Client: What is the starting design, and how does it sit on its target?

Consultant: It is an 82-residue minibinder against GrpE from Streptosporangiaceae, possibly just one domain of that protein.

Target sequence: MLPEQDEEVDLENGLARLTEQVAREHERAAHREQIIDRLHAENQDLRRGLLQEALTPVRSGLYRLYDTVTREATRREAADPVVPFLEAIAEEVAEVLARTGAERLEVSPGDPYDPALHRPLRTEPGEDGQIVAVISDGFRLAEQDRVLRKAGVVIGRNVNDVQDNEEND

Starting binder: MPSEEEIIKYLRQFAEFIDFAADVLDDDDDDDDDDDDDDDDEDLLGLLIFLLAALKNFDISLLEELQRMFEDFAERYRRRRR

Predicted structure:
Amino acid sequence: MLPEQDEEVDLENGLARLTEQVAREHERAAHREQIIDRLHAENQDLRRGLLQEALTPVRSGLYRLYDTVTREATRREAADPVVPFLEAIAEEVAEVLARTGAERLEVSPGDPYDPALHRPLRTEPGEDGQIVAVISDGFRLAEQDRVLRKAGVVIGRNVNDVQDNEEND
Amino acid sequence: MPSEEEIIKYLRQFAEFIDFAADVLDDDDDDDDDDDDDDDDEDLLGLLIFLLAALKNFDISLLEELQRMFEDFAERYRRRRR
Repeated sequence: MLPEQDEEVDLENGLARLTEQVAREHERAAHREQIIDRLHAENQDLRRGLLQEALTPVRSGLYRLYDTVTREATRREAADPVVPFLEAIAEEVAEVLARTGAERLEVSPGDPYDPALHRPLRTEPGEDGQIVAVISDGFRLAEQDRVLRKAGVVIGRNVNDVQDNEEND
Repeated sequence: MPSEEEIIKYLRQFAEFIDFAADVLDDDDDDDDDDDDDDDDEDLLGLLIFLLAALKNFDISLLEELQRMFEDFAERYRRRRR
């Protein structure tokens, strides 16, 4: 074996090892990039979730304020000069809720009860499974079509006709 | 530039002001007719308009003034309640 051939084989082996090392580092870099992309997506999802969590107590307070102001406006005499002011505040609260993405649910007497949209407060005699009255407004997150607060309703319940017999007596 | 942490802090502060205002209005439903109650109602409703305008426009520069105004109202309200 000649010393010069041993040196050539050593150089070829060294080059082969470097080539393999470069290929392995390329694969590692691609894997790290995939992890970074996944972490960025998860970070963005977490940030959106934190904002929605922070908005929840603001919306809850606004629902309560809307209910309170509306009830006070209804309780007072119509000629009371504060009534238009209370009604203006109620409209402004609804406007702020809309700007946070919360829109009022459209609920009317005669609508069918839907447990995804409505929270039953009590039952009264009436057509089974229909809304008799709306006590408080519900709200949904318009962009996600997700109910944030169910509407508080009174539901009709079918009663037995036996009561007609009692009334006739 | 507000950070996400600052935004979340401001939203929580707004929620506290809103909850306080709702509490005061709920108390007025049960109240005797004291001569000072009408002034509290007008003061509170004025603060609510200011708060709602700040929140509608997300104007965090008004938050310190809002905090002082609500704290001043709360102190007067508590002193008038026995």

The structures and outcomes here all come from computation, with no affinity measured. Two binder helices, joined by an acidic loop, lie against the target's helices. The first runs along the target from Arg47 to Arg75, mixing hydrophobic contacts with salt bridges. The second covers the target's Phe85 to Arg99, largely with leucines.

Client: The first trial gives the binder asparagine in place of Glu4, glutamate in place of Asp29 and alanine in place of Leu52. What happens?

Consultant: It is expected to be a much weaker binder, and has no reliable pose. Glu4 pairs with the target's Arg47, Asp29 with its Arg75, and Leu52 rests on its Glu92, Val93 and Val96. Losing a charge and shrinking that leucine could both hurt. The starting design remains the template, the best so far, on which each trial builds.

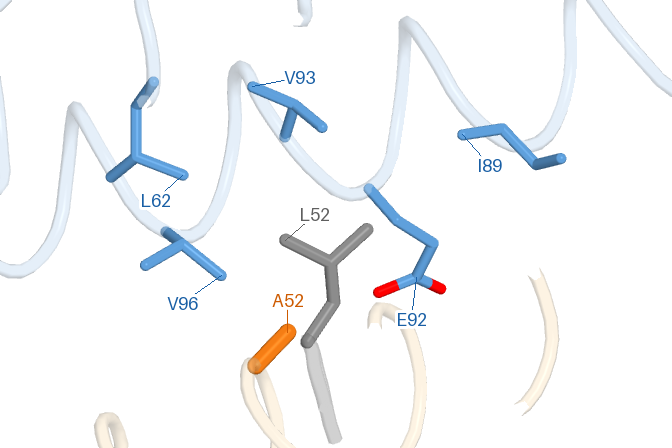
Alanine in place of Leu52 near the target's Glu92, Val93 and Val96, with the old side chain gray, the new one orange and target residues blue. The close-ups each come from a single predicted structure, whose polar contacts are dashed; the text follows the consensus of the predictions, so the two can differ.

Client: What about isoleucine in place of Leu45 and valine in place of Leu55?

Consultant: The calculation strongly disfavors the pair and cannot place the binder with confidence. Leu45 lies against the target's Phe85, Leu86 and Ile89, and binder Leu55 against its Val96. Both replacements branch close to the backbone, which may suit these helical sites poorly.

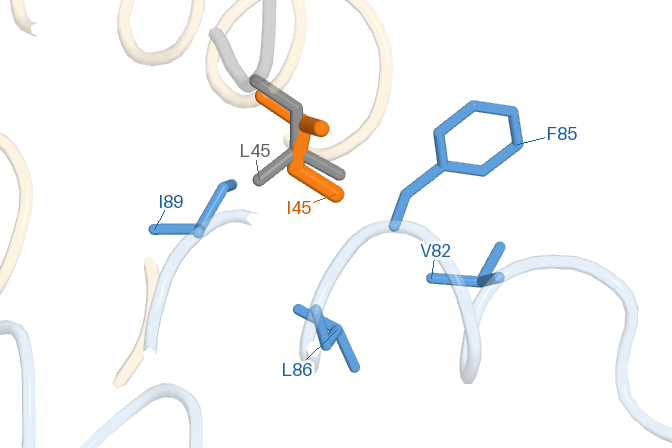
Isoleucine in place of Leu45, beside the target's Phe85, Leu86 and Ile89.

Client: And threonine in place of Ala22, with methionine in place of Glu42?

Consultant: These are predicted to boost binding, and they enter the template. Thr22 keeps alanine's contact with the target's Arg64 and adds Leu65. In the loop, Glu42 has no lasting partner, whereas Met42 reaches the target's Phe85, although binder Leu45 and Ile49 lose that ring. Either swap may help by covering hydrophobic surface.

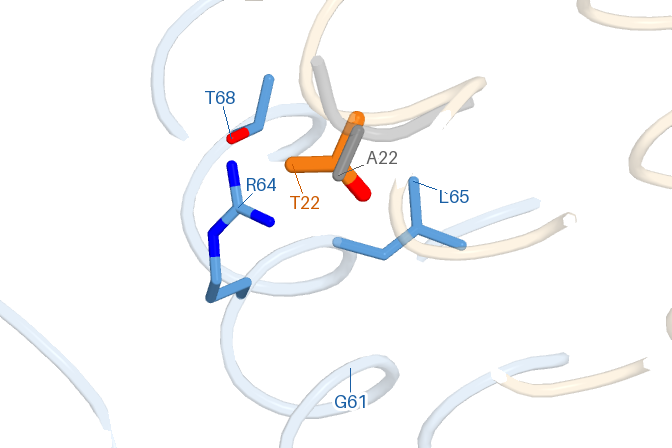
Threonine in place of Ala22, near the target's Arg64 and Leu65.

Client: How about valine in place of Asp41, tryptophan in place of Leu45 and glutamate in place of Lys56?

Consultant: Affinity is expected to fall sharply, and the pose is uncertain. Asp41 forms a salt bridge with the target's Arg76, and Lys56 with its Glu92. Valine cannot pair that way, glutamate would face a like charge, and tryptophan may crowd the target's Leu86 and Ile89.

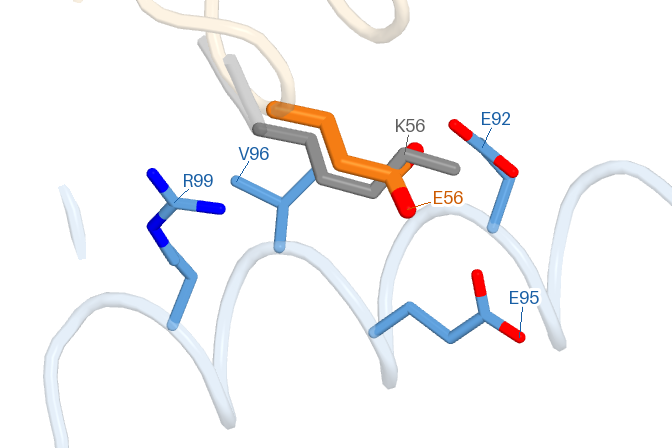
Glutamate in place of Lys56, among the target's Glu92, Glu95, Val96 and Arg99.

Client: Suppose we take alanine in place of Asp19, leucine in place of Asp26 and glutamate in place of Leu45?

Consultant: That is predicted to diminish binding greatly, leaving no dependable pose. Both aspartates pair with the target's Arg64, and Asp26 also engages its Arg71 and Thr68. The swaps remove those acids while putting a charge where leucine meets hydrophobic surface, so several causes are plausible.

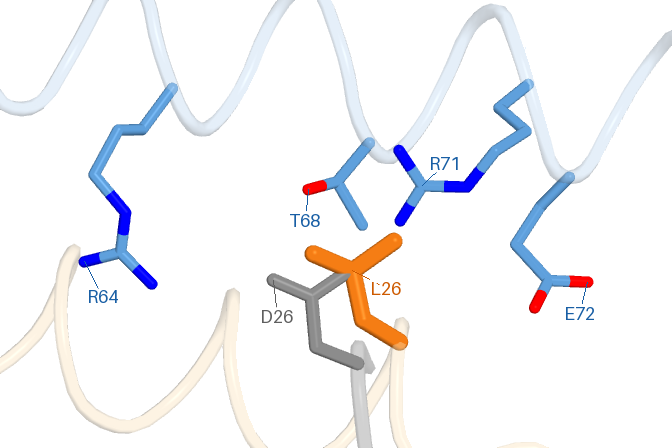
Leucine in place of Asp26, laid onto the template's pose near the target's Arg64, Thr68 and Arg71.

Client: What of methionine in place of Ala15, glutamate in place of Asp26 and alanine in place of Ile49?

Consultant: The calculation favors this set, which becomes the template. Met15 keeps the target's Pro57 and Val58 and extends to Gly61, where the lack of a side chain presumably leaves room. Glu26 retains the salt bridge to the target's Arg64 and the hydrogen bond to Thr68, but loses Arg71. Ala49 only grazes the target's Ile89, while binder Leu52 gains Val96. No one swap can take the credit.

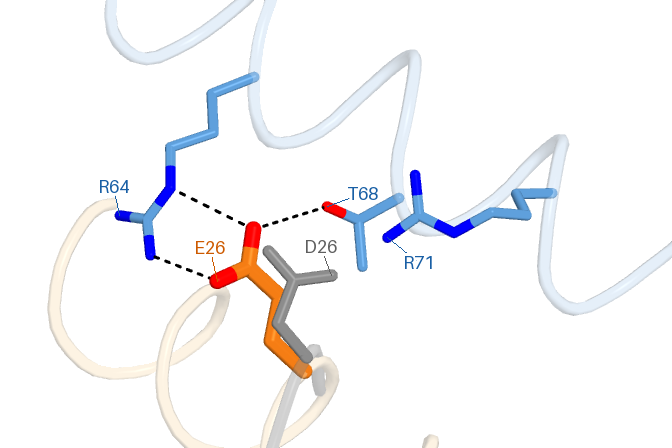
Glutamate in place of Asp26, with the target's Arg64, Thr68 and Arg71.

Client: Next, leucine in place of Asp19 and methionine in place of Leu52?

Consultant: This is expected to be a far weaker binder. Position 19 stays marginal either way. Met52 keeps the target's Glu92 and Val93 but gives up Ile89 and Val96, suggesting that leucine's shape fits better. Binder Asp29 also loses its salt bridge to the target's Arg75.

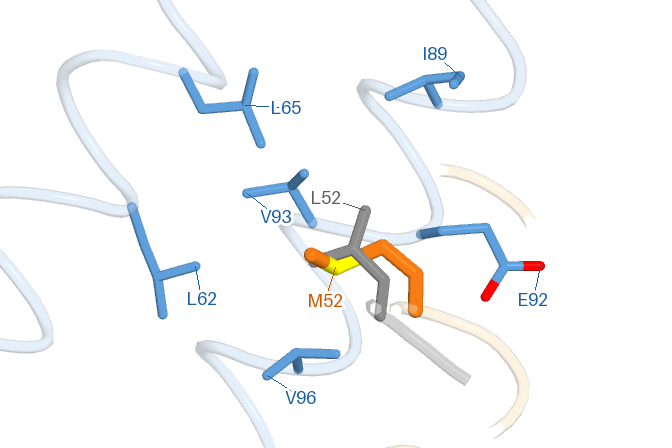
Methionine in place of Leu52, near the target's Ile89, Glu92, Val93 and Val96.

Client: And arginine in place of Leu25, glutamine in place of Leu48 and glutamine in place of Ala49?

Consultant: They are heavily disfavored by the calculation, with no trustworthy pose. Leu48 leans on the target's Leu65, Leu25 skims its Leu65, Thr68 and Val69, and Ala49 brushes its Ile89. Polar side chains are probably costly to bury on this mostly hydrophobic surface.

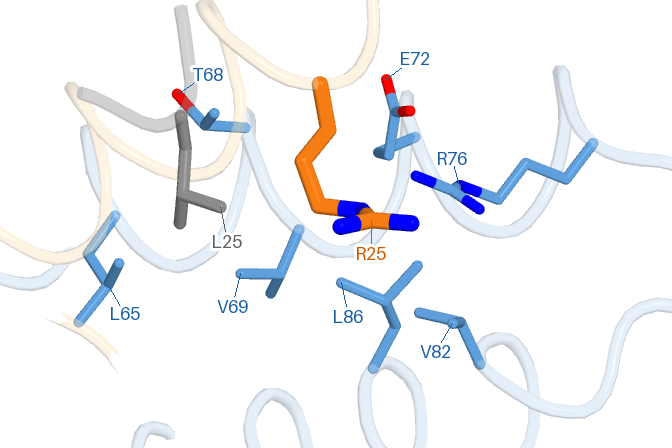
Arginine in place of Leu25, laid onto the template's pose near the target's Leu65, Thr68 and Val69.

Client: What about leucine in place of Glu4, glutamate in place of Met42 and arginine in place of Lys56?

Consultant: Together they are expected to reduce affinity considerably. Leu4 touches the target's Arg47 but cannot form the salt bridge. Glu42 gives up the target's Phe85 for a faint contact with Val82. Arg56 still pairs with the target's Glu92, though no longer with Glu95, so the other swaps seem likelier causes.

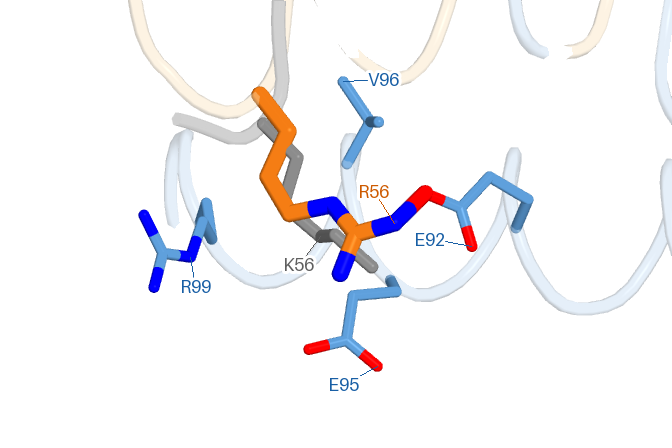
Arginine in place of Lys56, with the target's Glu92, Glu95 and Arg99.

Client: How do tyrosine in place of Ile18, tryptophan in place of Thr22 and phenylalanine in place of Leu48 fare?

Consultant: They are predicted to diminish binding severely. Tyr18 leaves the target's Leu62 and Leu65 and hydrogen-bonds to the backbone of its Gly61. Trp22 and Phe48 keep the old partners, but binder Asp23 loses the target's Arg64 and Glu26 loses its Thr68. The rings may be too bulky for the helix to seat closely.

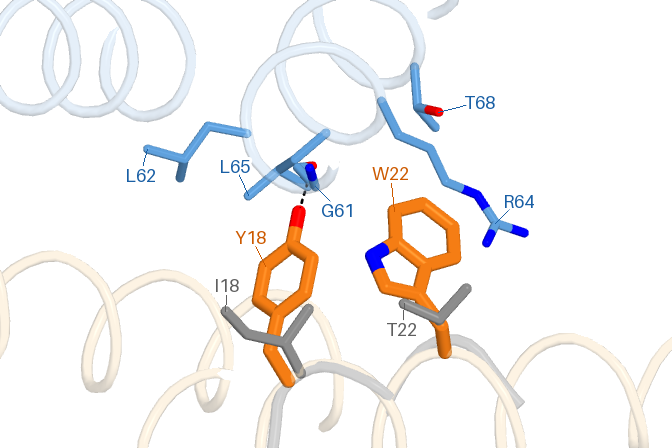
Tryptophan in place of Thr22 and tyrosine in place of Ile18, near the target's Gly61, Arg64 and Leu65, with the old binder laid onto the new pose.

Client: Then glycine in place of Asp19, aspartate in place of Leu25 and arginine in place of Lys56?

Consultant: A much weaker binder is expected, and its placement is unresolved. Asp19 and Leu25 touch the target only lightly, so lost contacts explain little. Glycine may loosen the helix, and aspartate brings charge near the target's Leu65 and Val69. Arginine at least preserves the positive charge facing the target's Glu92.

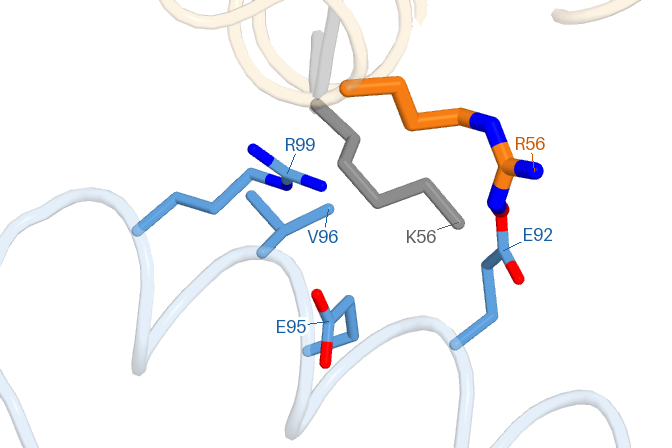
Arginine in place of Lys56, shown with the target's Glu92, Glu95 and Val96.

Client: And alanine in place of Asp29, methionine in place of Ala49 and tyrosine in place of Ala53?

Consultant: This combination is expected to enhance affinity, and the template adopts it. Met49 settles against the target's Phe85 and Ile89, which alanine hardly reaches. Binder Leu45 regains the target's Ile89, and Lys56 adds side-chain contact with its Val96 and Arg99. Ala29 sheds both a salt bridge to the target's Arg75 and a likely repulsion from its Glu72. Tyr53 has no steady partner. Fuller hydrophobic coverage is a plausible explanation, though Met49 is not isolated.

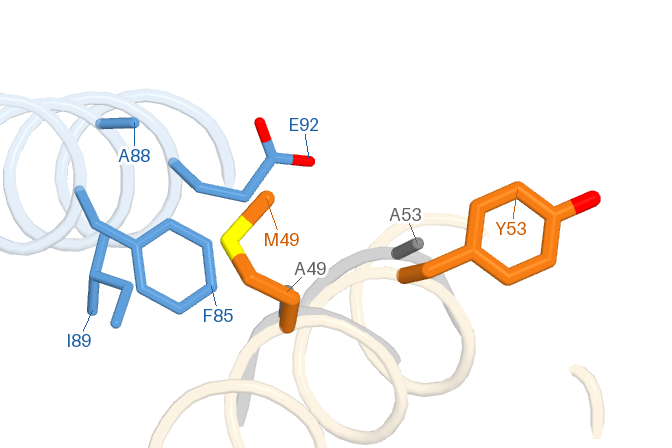
Methionine in place of Ala49 and tyrosine in place of Ala53, near the target's Phe85, Ile89 and Glu92.

Client: What about asparagine in place of Asp19, proline in place of Asp35 and arginine in place of Lys56?

Consultant: Predicted binding is essentially unchanged, so the template stays. Position 19 remains peripheral, and loop position 35 stays free of the target. Arg56 pairs with the target's Glu92 and now Glu95, but approaches the like charge of its Arg99. Arginine thus looks tolerable here, which points to its companion swaps in the earlier losses.

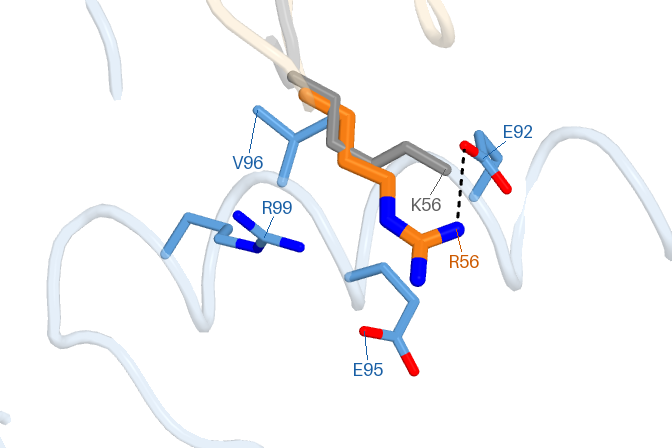
Arginine in place of Lys56, near the target's Glu92, Glu95 and Arg99.

Client: And leucine in place of Ile8, alanine in place of Asp19 and serine in place of Leu45?

Consultant: The calculation disfavors these by a wide margin and settles on no firm pose. Ile8 fits against the target's Leu50, Leu51 and Ala54, and Asp19 is marginal. Small, polar serine probably cannot cover the target's Phe85, Leu86 and Ile89 as Leu45 does.

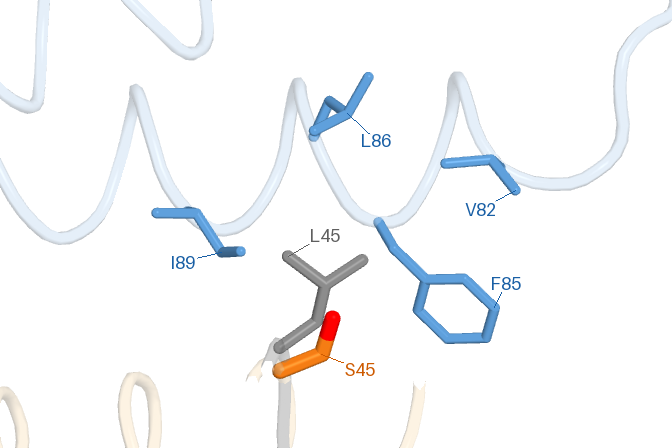
Serine in place of Leu45, beside the target's Phe85, Leu86 and Ile89.

Client: How about isoleucine in place of Glu5, valine in place of Thr22 and phenylalanine in place of Asn57?

Consultant: They are expected to reduce affinity steeply. Val22 keeps the target's Arg64 and Leu65 but loses Thr68, and binder Glu26 loses its hydrogen bond to that threonine. Positions 5 and 57 make little or no contact before or after. Some contacts are gained elsewhere, so the size of the drop is not well explained.

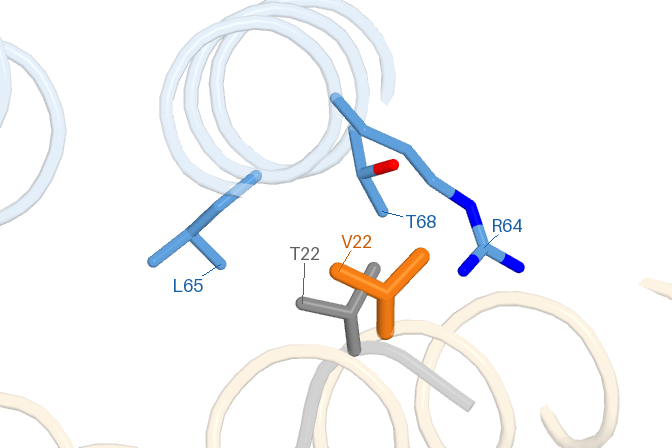
Valine in place of Thr22, with the target's Arg64, Leu65 and Thr68.

Client: Which design comes out best, and what does this target want?

Consultant: The current template, carrying Met15, Thr22, Glu26, Ala29, Met42, Met49 and Tyr53. It is expected to be a far stronger binder than the starting design, with a confidently modelled interface.

Final binder: MPSEEEIIKYLRQFMEFIDFATDVLEDDADDDDDDDDDDDDMDLLGLLMFLLYALKNFDISLLEELQRMFEDFAERYRRRRR

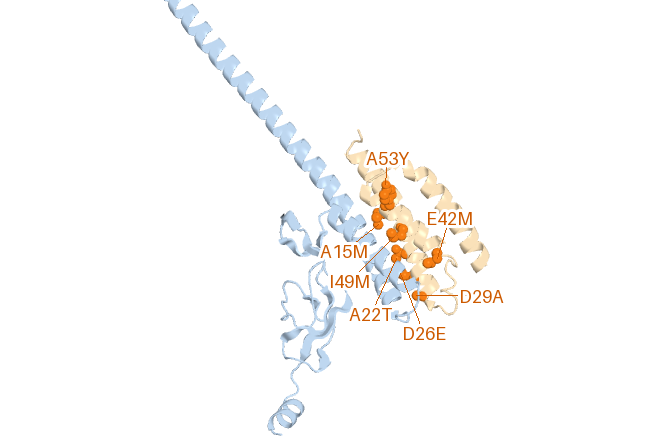
The whole final complex, with the target pale blue, the binder pale orange and side chains that differ from the start as orange spheres.

The predictions favor a hydrophobic strip on the binder's first helix, with Ile8, Leu11, Met15 and Ile18 following the target from Leu50 to Leu65, and modest-sized Thr22 beside its Thr68. Binder Met42, Leu45 and Met49 cover the patch around the target's Phe85, Leu48 spans its Leu65 and Ile89, and Leu52 and Leu55 meet its Val96.

They also favor complementary charges: acids at binder positions 4, 23 and 26 for the target's Arg47 and Arg64, and lysine or arginine at 56 for its Glu92.

The calculation disfavors designs that replace binder Leu45 or Leu52, put polar groups at 25 and 48, crowd rings into 18, 22 and 48, or reverse the charge at 56. Every trial combines swaps, so each single-position preference remains an inference.